Tuning a nanobody against a Campylobacter acetyltransferase

The target was the [ribosomal protein bS18]-alanine N-acetyltransferase of Campylobacter, and the binder was a nanobody of 113 residues.

Target sequence: MLNLQQANLSDISELCELENSVFDEFNFPLSKANFRYHIQKNYLIKAVYDEQIWGYILVLIKFKVPRIYSLAVSNKARGKGVGKALIQKVCDDFVRLRLEVRADNQNAISLYEKFGFKTQKIIKNYYPDSCDALEMTKAQDAF

Starting nanobody: DVQLVESGGGLVQPGGSLRLSCAASESIFRLAVMAWYRQGPGEQRELVAVIYITGTAQYADSVKGRFTISRDNAKNMVYLLMSNLRPEDTAVYYCNRYNGTPWGQGTQVTVSS

This is the structural model for those sequences.
């Protein structure tokens, strides 16, 4: 059964293994020091199945509007709803959220739209290959 | 396994004030959106106030301007300061994670002249 939990310092080695399996070195994967910092100072939730980390989501909470910064899902967990579960957890936990997504990633854009994110602006040439980004935001009211 | 303890309720006259306290275990409190709910006689439990991880608070219209939710993360405490109390505020008050289970015993607030 998939379980969403706050990441802790004992998870760092496993988080790094997941990070490197999902992002190659040319995408500058998060280091052990980065994970330590974010576990202590930001919002980092792991998705656990069979006592293994199948994914994580990182939200930077030091901004005026918290920013979904990184979402990683293990290749073995593809198609099992881990990414959706992590996004839902973050949407439940924050009144306002923002993120950047590649303008050519229609699958990700459609997924975020289903969670109530809306495009606020287009940031030209945001990515190293000159792809534009969409800045998307979501707000909720508990009442 | 009792992880939520509400306190601070009591009998108060209309226009009075009370401060409710909620002691939560660290396991409930870490990275949690916390909320106060209330249940009046014969009614369903309703959300009264919510406080998000970042400290942003939201309130039911019926209590805006009169109630203030706050949190002390170092002590794993959530508070509800209730001012200008009215008879319709009479209820058992519960604290919990927003949309969470299980429930504590609550604390009774009775506003009566």
């Amino acid at each position: 059964m998939l379980n969403l939990q706050q990441a802790n310092l004992s998870d760092i080695s496993e988080l790094c293994e997941l990070e490197n399996s999902v992002f190659d070195e040319f995408n500058f994967p998060l280091s052990k020091a980065n994970f330590r910092y974010h576990i202590q100072k930001n919002y980092l939730i792991k998705a656990v199945y069979d006592e293994q980390i199948w994914g994580y989501i990182l939200v930077l909470i030091k901004f005026k509007v918290p920013r979904i910064y990184s979402l990683a899902v293990s290749n073995k967990a593809r198609g099992k709803g881990v990414g959706k579960a992590l996004i839902q957890k973050v949407c439940d936990d924050f009144v306002r959220l923002r993120l950047e997504v590649r303008a050519d990633n229609q699958n990700a854009i459609s997924l975020y739209e289903k969670f109530g994110f809306k495009t606020q602006k287009i940031i030209k040439n945001y990515y190293p290959d000159s792809c534009d980004a969409l800045e998307m935001t979501k707000a909720q009211d508990a009442f | 396994d009792v992880q939520l303890v509400e306190s601070g309720g009591g009998l108060v006259q209309p226009g009075g004030s009370l401060r409710l306290s909620c002691a939560a275990s660290e396991s409930i409190f870490r990275l949690a959106v916390m909320a106060w709910y209330r249940q009046g006689p014969g009614e369903q439990r309703e959300l009264v106030a919510v406080i998000y991880i970042t400290g942003t608070a939201q309130y039911a219209d019926s209590v805006k301007g009169r109630f203030t939710i706050s949190r002390d993360n170092a002590k794993n405490m959530v508070y509800l300061l209730m001012s200008n109390l009215r008879p319709e505020d009479t209820a058992v008050y519960y604290c919990n994670r927003y949309n969470g289970t299980p429930w504590g015993q609550g604390t009774q607030v009775t506003v009566s002249s």

The site took in the target's strand residues Q6 and Y43, the stretch from D93 to V95, and the C-terminal tail ending in A142 and F143. The nanobody met it mainly through its CDR2 loop, with help from CDR1, CDR3 and the framework. Every structure and outcome here was computed, and none was measured.

Each trial altered the baseline, meaning the best design so far. Numbering runs sequentially along each chain and follows no antibody scheme.

Trial 1 made R30N/Y52K/Q58H. Binder R30 had grazed target Q6, Y52 had rested on target D93, F94 and V95, and Q58 had touched target F143 while hydrogen bonding to the tail's backbone. The variant was predicted to be a weaker binder than the baseline and was dropped. It had no reliable pose, though losing the broad tyrosine ring was one plausible cost.

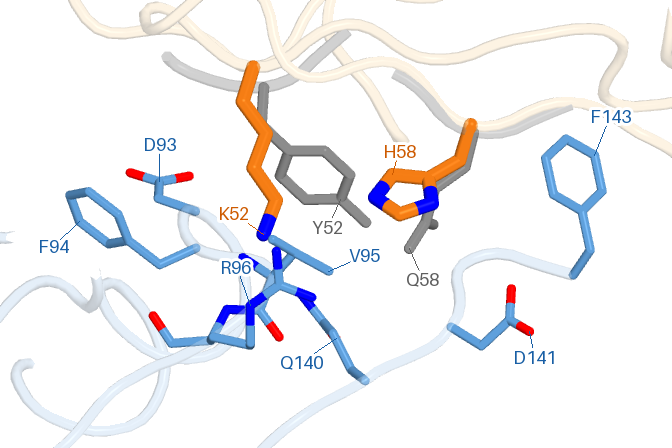
Y52K/Q58H is overlaid on the earlier pose near target D93, V95 and F143, with old side chains gray, new ones orange and target residues blue. Each close-up shows one of several predicted models, with close polar atoms joined by dashes; a bond that most other predictions lack is treated as absent in the text.

Trial 2 made L31G/T54S/Q58K. Binder L31 had lain against target Q6 and Y43, T54 against target F94, and Q58 along the tail. The result was a computed regression, and the baseline stood. The variant could not be placed with confidence; trimming two contacting side chains may have removed useful packing.

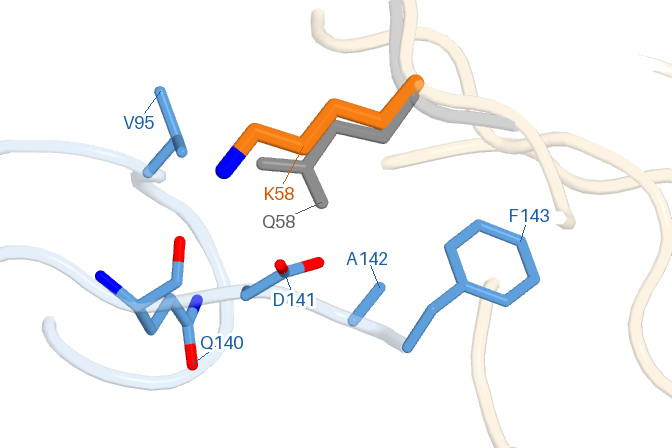
Q58K is overlaid on the earlier pose beside target Q140, A142 and F143.

Trial 3 made Y59N, where the tyrosine had only brushed target F143. Predicted binding stayed about where it was, and the tyrosine was retained. Asparagine brushed F143 too, suggesting that the ring contributed little.

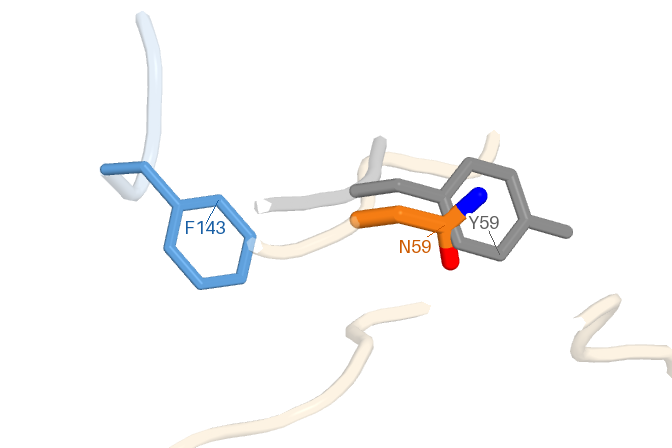
Y59N is shown beside target F143.

Trial 4 made Y52W/T54V/Q58P, replacing residues that had met target D93 to V95, F94 and the tail, respectively. The set was expected to strengthen the complex and became the baseline. Binder W52 lay on target D93 and V95, V54 reached target P66 as well as F94, and P58 kept the contact with target F143. The hydrogen bonds from position 58 disappeared, as did binder T56's contact with target V95. Nonpolar packing may have outweighed these losses, but no single substitution could be credited.

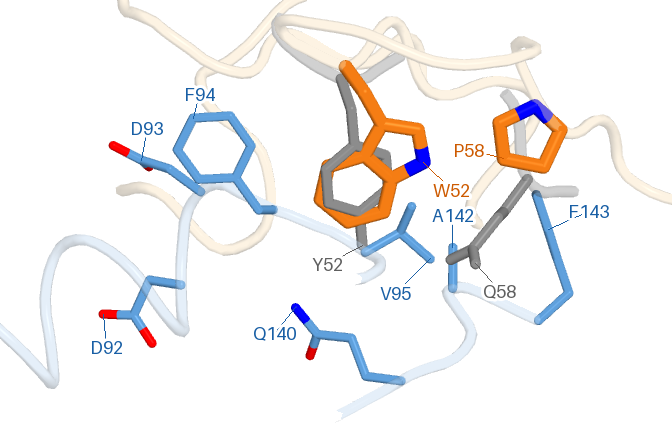
Y52W/Q58P is shown with target D93, V95, A142 and F143.

Trial 5 made A32I, at an alanine with no consistent target contact. It was a predicted gain for binding and was carried forward. The isoleucine only skimmed target Q6, too little to explain the result; the larger side chain may instead have steadied CDR1.

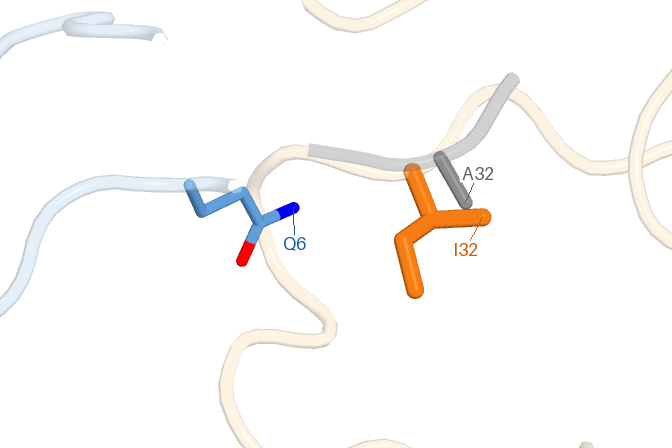
A32I is shown near target Q6.

Trial 6 made I28H, where isoleucine had leaned on target Q6. The modelled binder was comparable to the baseline and was not adopted. Histidine kept that contact and added a hydrogen bond to target N8. Such a bond replaces bonds to water, so its net worth may have been small.

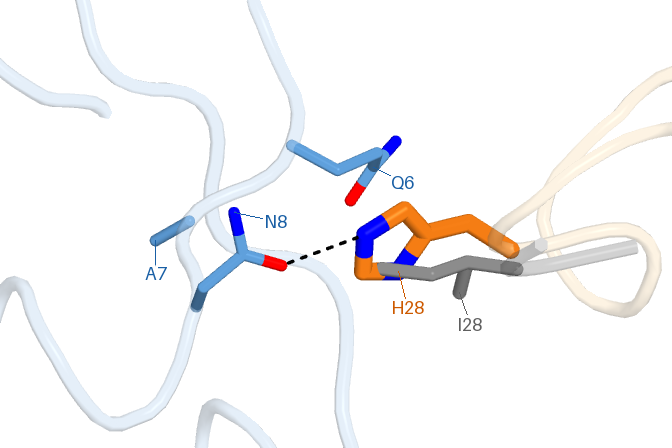
I28H is shown with target Q6, A7 and N8.

Trial 7 made L31G/Y59R. The leucine had sat against target Q6 and Y43, while the tyrosine had scarcely reached target F143. The pair was a large predicted regression and was discarded. No dependable pose emerged. Since position 59 had tolerated asparagine, removing the leucine side chain was the likelier cause, although arginine could also have hurt.

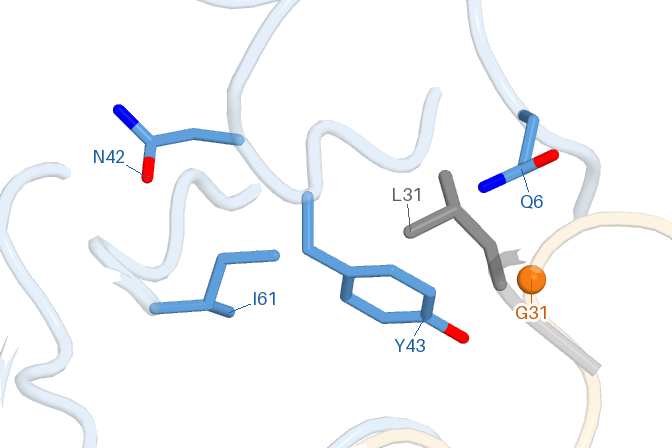
L31G is shown with target Q6, N42, Y43 and I61.

Trial 8 made Y98D in CDR3, where tyrosine had lightly touched target D92 and A142. Computed binding got far worse, so the tyrosine stayed. The pose was uncertain, but a new negative charge near target D92 could have been repelled, and the ring may have mattered more than its light contacts implied.

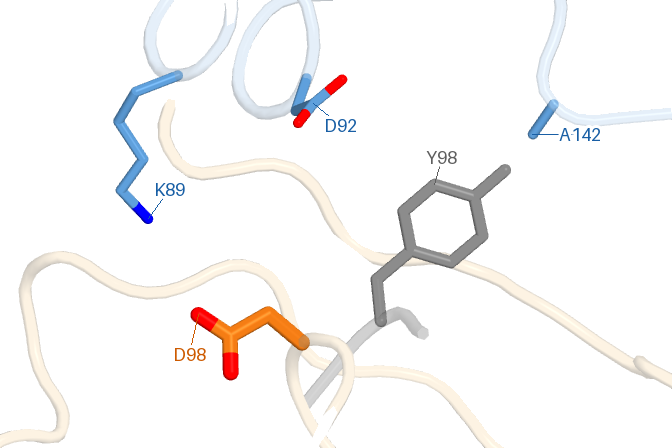
Y98D is overlaid on the earlier pose near target K89, D92 and A142.

Trial 9 made L31F, changing only the leucine against target Q6 and Y43. It was expected to weaken the complex greatly and was rejected. The variant had no trustworthy placement. Together with the glycine variants, this suggested a space suited to a medium aliphatic side chain, which a rigid ring would crowd and glycine would leave empty.

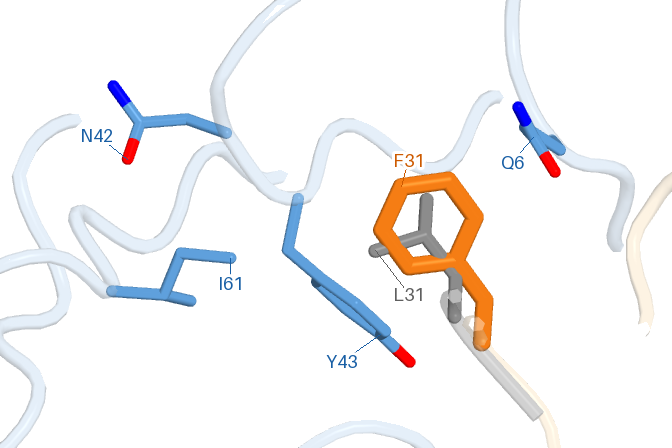
L31F is shown with target Q6, N42, Y43 and I61.

Trial 10 made I53L, at a residue nestled against target Y43 and F94. This was a large predicted loss for binding, and isoleucine remained. The new contacts could not be assigned reliably. Because the two side chains are isomers, the likely issue was shape: branching next to the backbone may have fitted these aromatic residues or supported the loop.

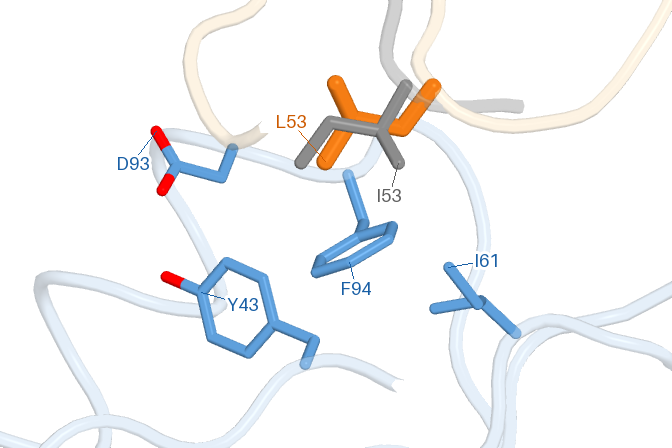
I53L is shown with target Y43, I61, D93 and F94.

Trial 11 made W52Y/V54T, restoring two starting residues. The tryptophan had by then been touching target D93, V95 and A142, and the valine target P66 and F94. The variant was predicted to be a stronger binder and became the baseline, still carrying A32I/Q58P. Tyrosine covered target D93, F94, V95 and D141 and hydrogen bonded to the backbone of A142, while threonine kept valine's partners. Binder I53, T56 and P58 also gained contacts with target D93, V95 and D141, respectively, suggesting that the whole loop sat more snugly.

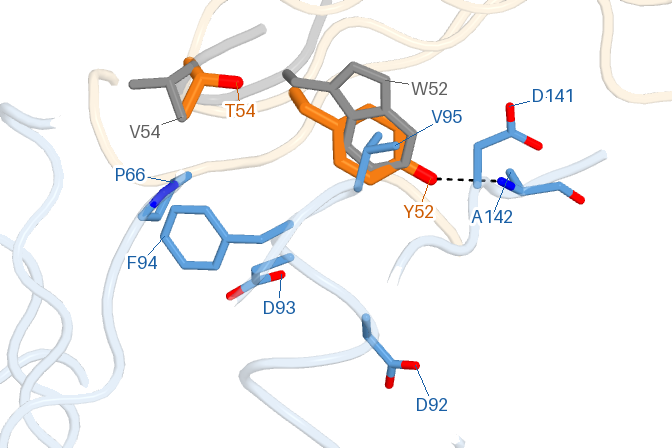
W52Y/V54T is shown with target P66, D93, F94, V95, D141 and A142.

Trial 12 made V33P/T56S/Y59F. Valine had rested on target D93, threonine on target V95, and tyrosine at the fringe of target F143. The set was a large computed regression and was dropped. Proline and phenylalanine kept similar contacts, serine only grazed V95, and binder L47 gained target A142. However, binder Y52 lost target D141 and its hydrogen bond to A142, and binder I53 lost target D93. The damage seemed to have spread to unchanged residues, with no one substitution clearly responsible.

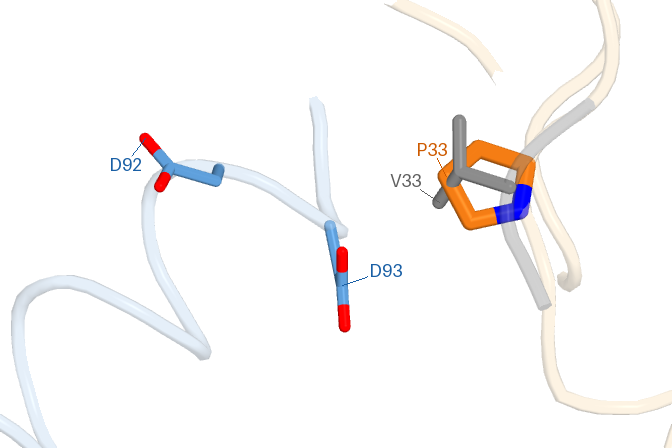
V33P is shown beside target D92 and D93.

Trial 13 made I28T, at the isoleucine lying on target Q6. Predicted binding got better, and the substitution joined the baseline. Threonine still lay against Q6 and now hydrogen bonded to it. It probably suited the glutamine by keeping isoleucine's branched shape while offering a hydroxyl to the amide, whereas histidine's bond to target N8 had brought no clear benefit.

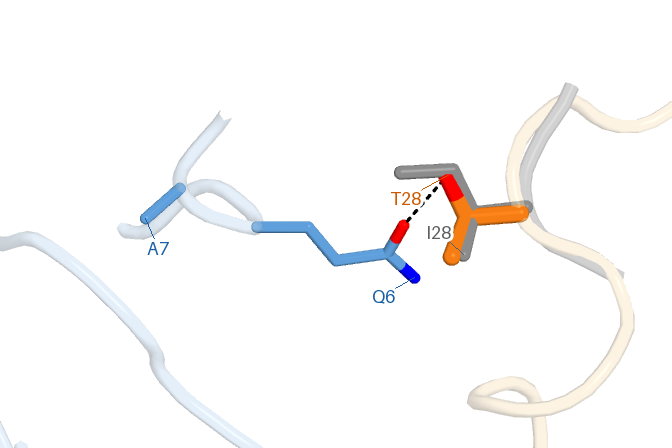
I28T is shown with target Q6 and A7.

Trial 14 made T54V alone, where threonine had touched target P66 and F94. It was expected to leave the complex about as stable as before, and threonine was kept. The similarly shaped valine met the same partners, although binder T56 lost target V95. The hydroxyl at position 54 therefore seemed dispensable.

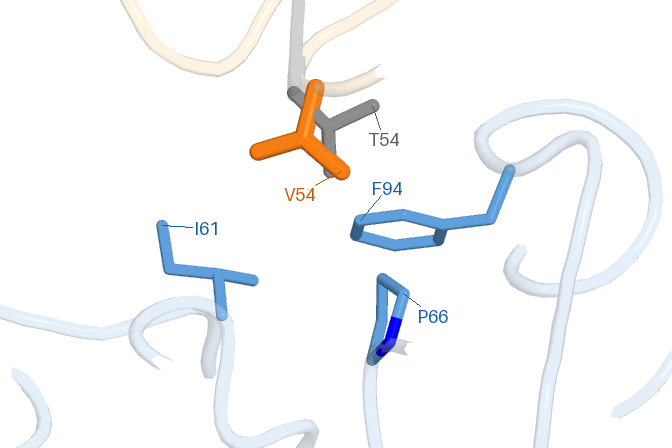
T54V is shown with target I61, P66 and F94.

Trial 15 made Y52W alone. Tyrosine had spanned target D93 to V95 and D141, with a hydrogen bond to the A142 backbone. The substitution was a large modelled loss for binding and was rejected. Tryptophan held D93 to V95 but lost both links to the tail, and binder P58 also lost D141. Tyrosine's shape and hydroxyl probably bridged the two target segments better. With trial 14, this hinted that Q58P had driven the gain in trial 4, though it was never tested alone and the baseline had since changed.

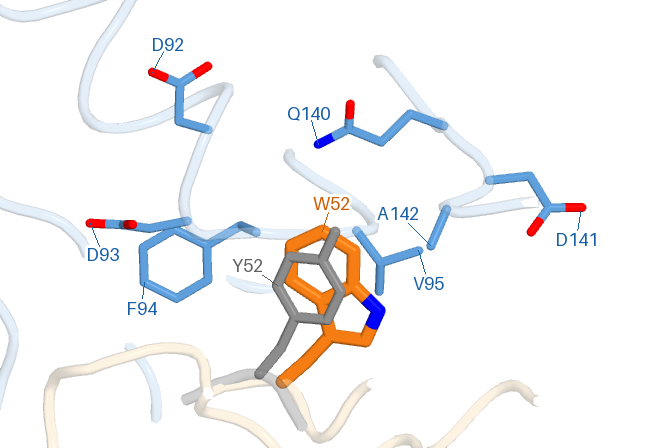
Y52W is shown with target D93, F94, V95, D141 and A142.

Trial 16 made V33Y/Y52R/Y98K. Binder V33 had met target D93, Y52 had linked that stretch to the tail, and Y98 had lain on target A142. The variant was predicted to be a far weaker binder and was set aside. No convincing pose was found. Positive charges might seem suited to this aspartate-rich surface, but lost aromatic packing or crowding at position 33 may have outweighed any attraction.

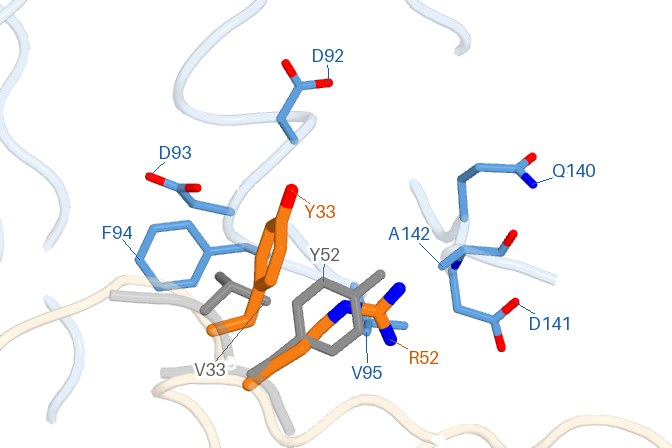
V33Y/Y52R is overlaid on the earlier pose near target D92, D93 and D141.

Trial 17 made V50I/Y52L. Valine had pressed against target F143, and tyrosine had bridged target D93 to V95 and the tail. The pair was a large predicted regression, leaving the baseline in place. Its contacts were uncertain. Leucine lacks tyrosine's flat ring and hydroxyl, and isoleucine could have crowded F143, but these effects could not be separated.

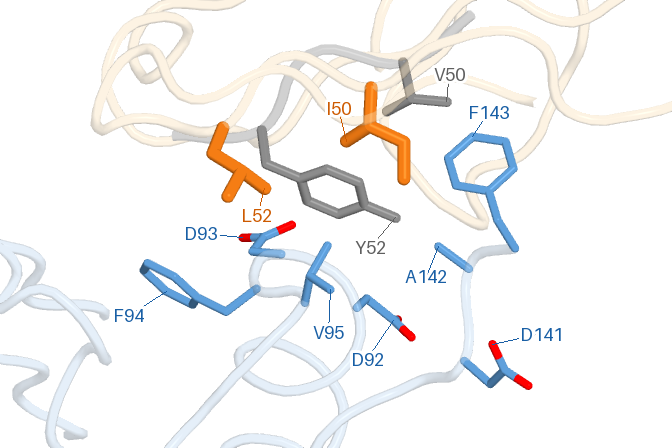
V50I/Y52L is shown with target D93, F94, V95, A142 and F143.

Trial 18 made I32L, at the isoleucine that had skimmed target Q6. Computed binding stayed about where it was, and isoleucine was retained. Leucine touched Q6 just as lightly. Unlike position 53, this position seemed to favor hydrophobic bulk without depending on where the side chain branched.

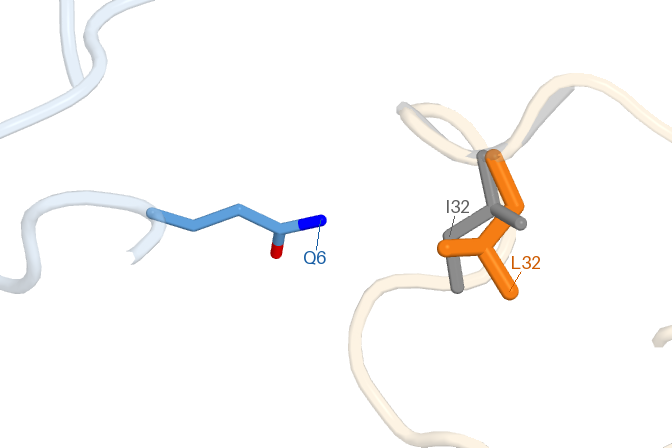
I32L is shown near target Q6.

The best design overall was the one from trial 13, which differed from the start by I28T/A32I/Q58P. It was predicted to bind far better than the starting nanobody, with moderate confidence in the modelled interface.

Final nanobody: DVQLVESGGGLVQPGGSLRLSCAASESTFRLIVMAWYRQGPGEQRELVAVIYITGTAPYADSVKGRFTISRDNAKNMVYLLMSNLRPEDTAVYYCNRYNGTPWGQGTQVTVSS

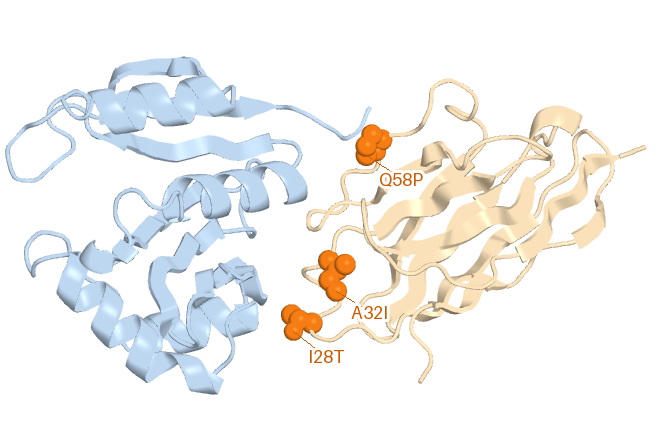
The whole final complex is shown with the target pale blue, the binder pale orange and the side chains of I28T/A32I/Q58P as orange spheres.

The predictions favored a binder that tied the target's D93 to V95 stretch to its tail through a tyrosine at position 52. Beside it, they favored precisely shaped aliphatic residues: isoleucine at 53 against target Y43 and F94, and leucine at 31 against target Q6 and Y43. Binder L47, V50, P58 and A60 gave target F143 nonpolar surroundings, while binder V33, T56 and Y98 met target D93, V95 and A142, respectively.

In CDR1, the predictions favored threonine at 28 to hydrogen bond with target Q6, and isoleucine or leucine at 32. Binder R30 ended up bonded to the backbone of target I39, Q40 and N42, although no trial isolated its contribution. Position 54 accepted threonine or valine, and position 59 accepted asparagine. The clearest things to avoid were phenylalanine at 31, tryptophan at 52, leucine at 53 and aspartate at 98. Glycine at 31, proline or tyrosine at 33, and basic or aliphatic residues at 52 were also disfavored, though only ever tried alongside other substitutions.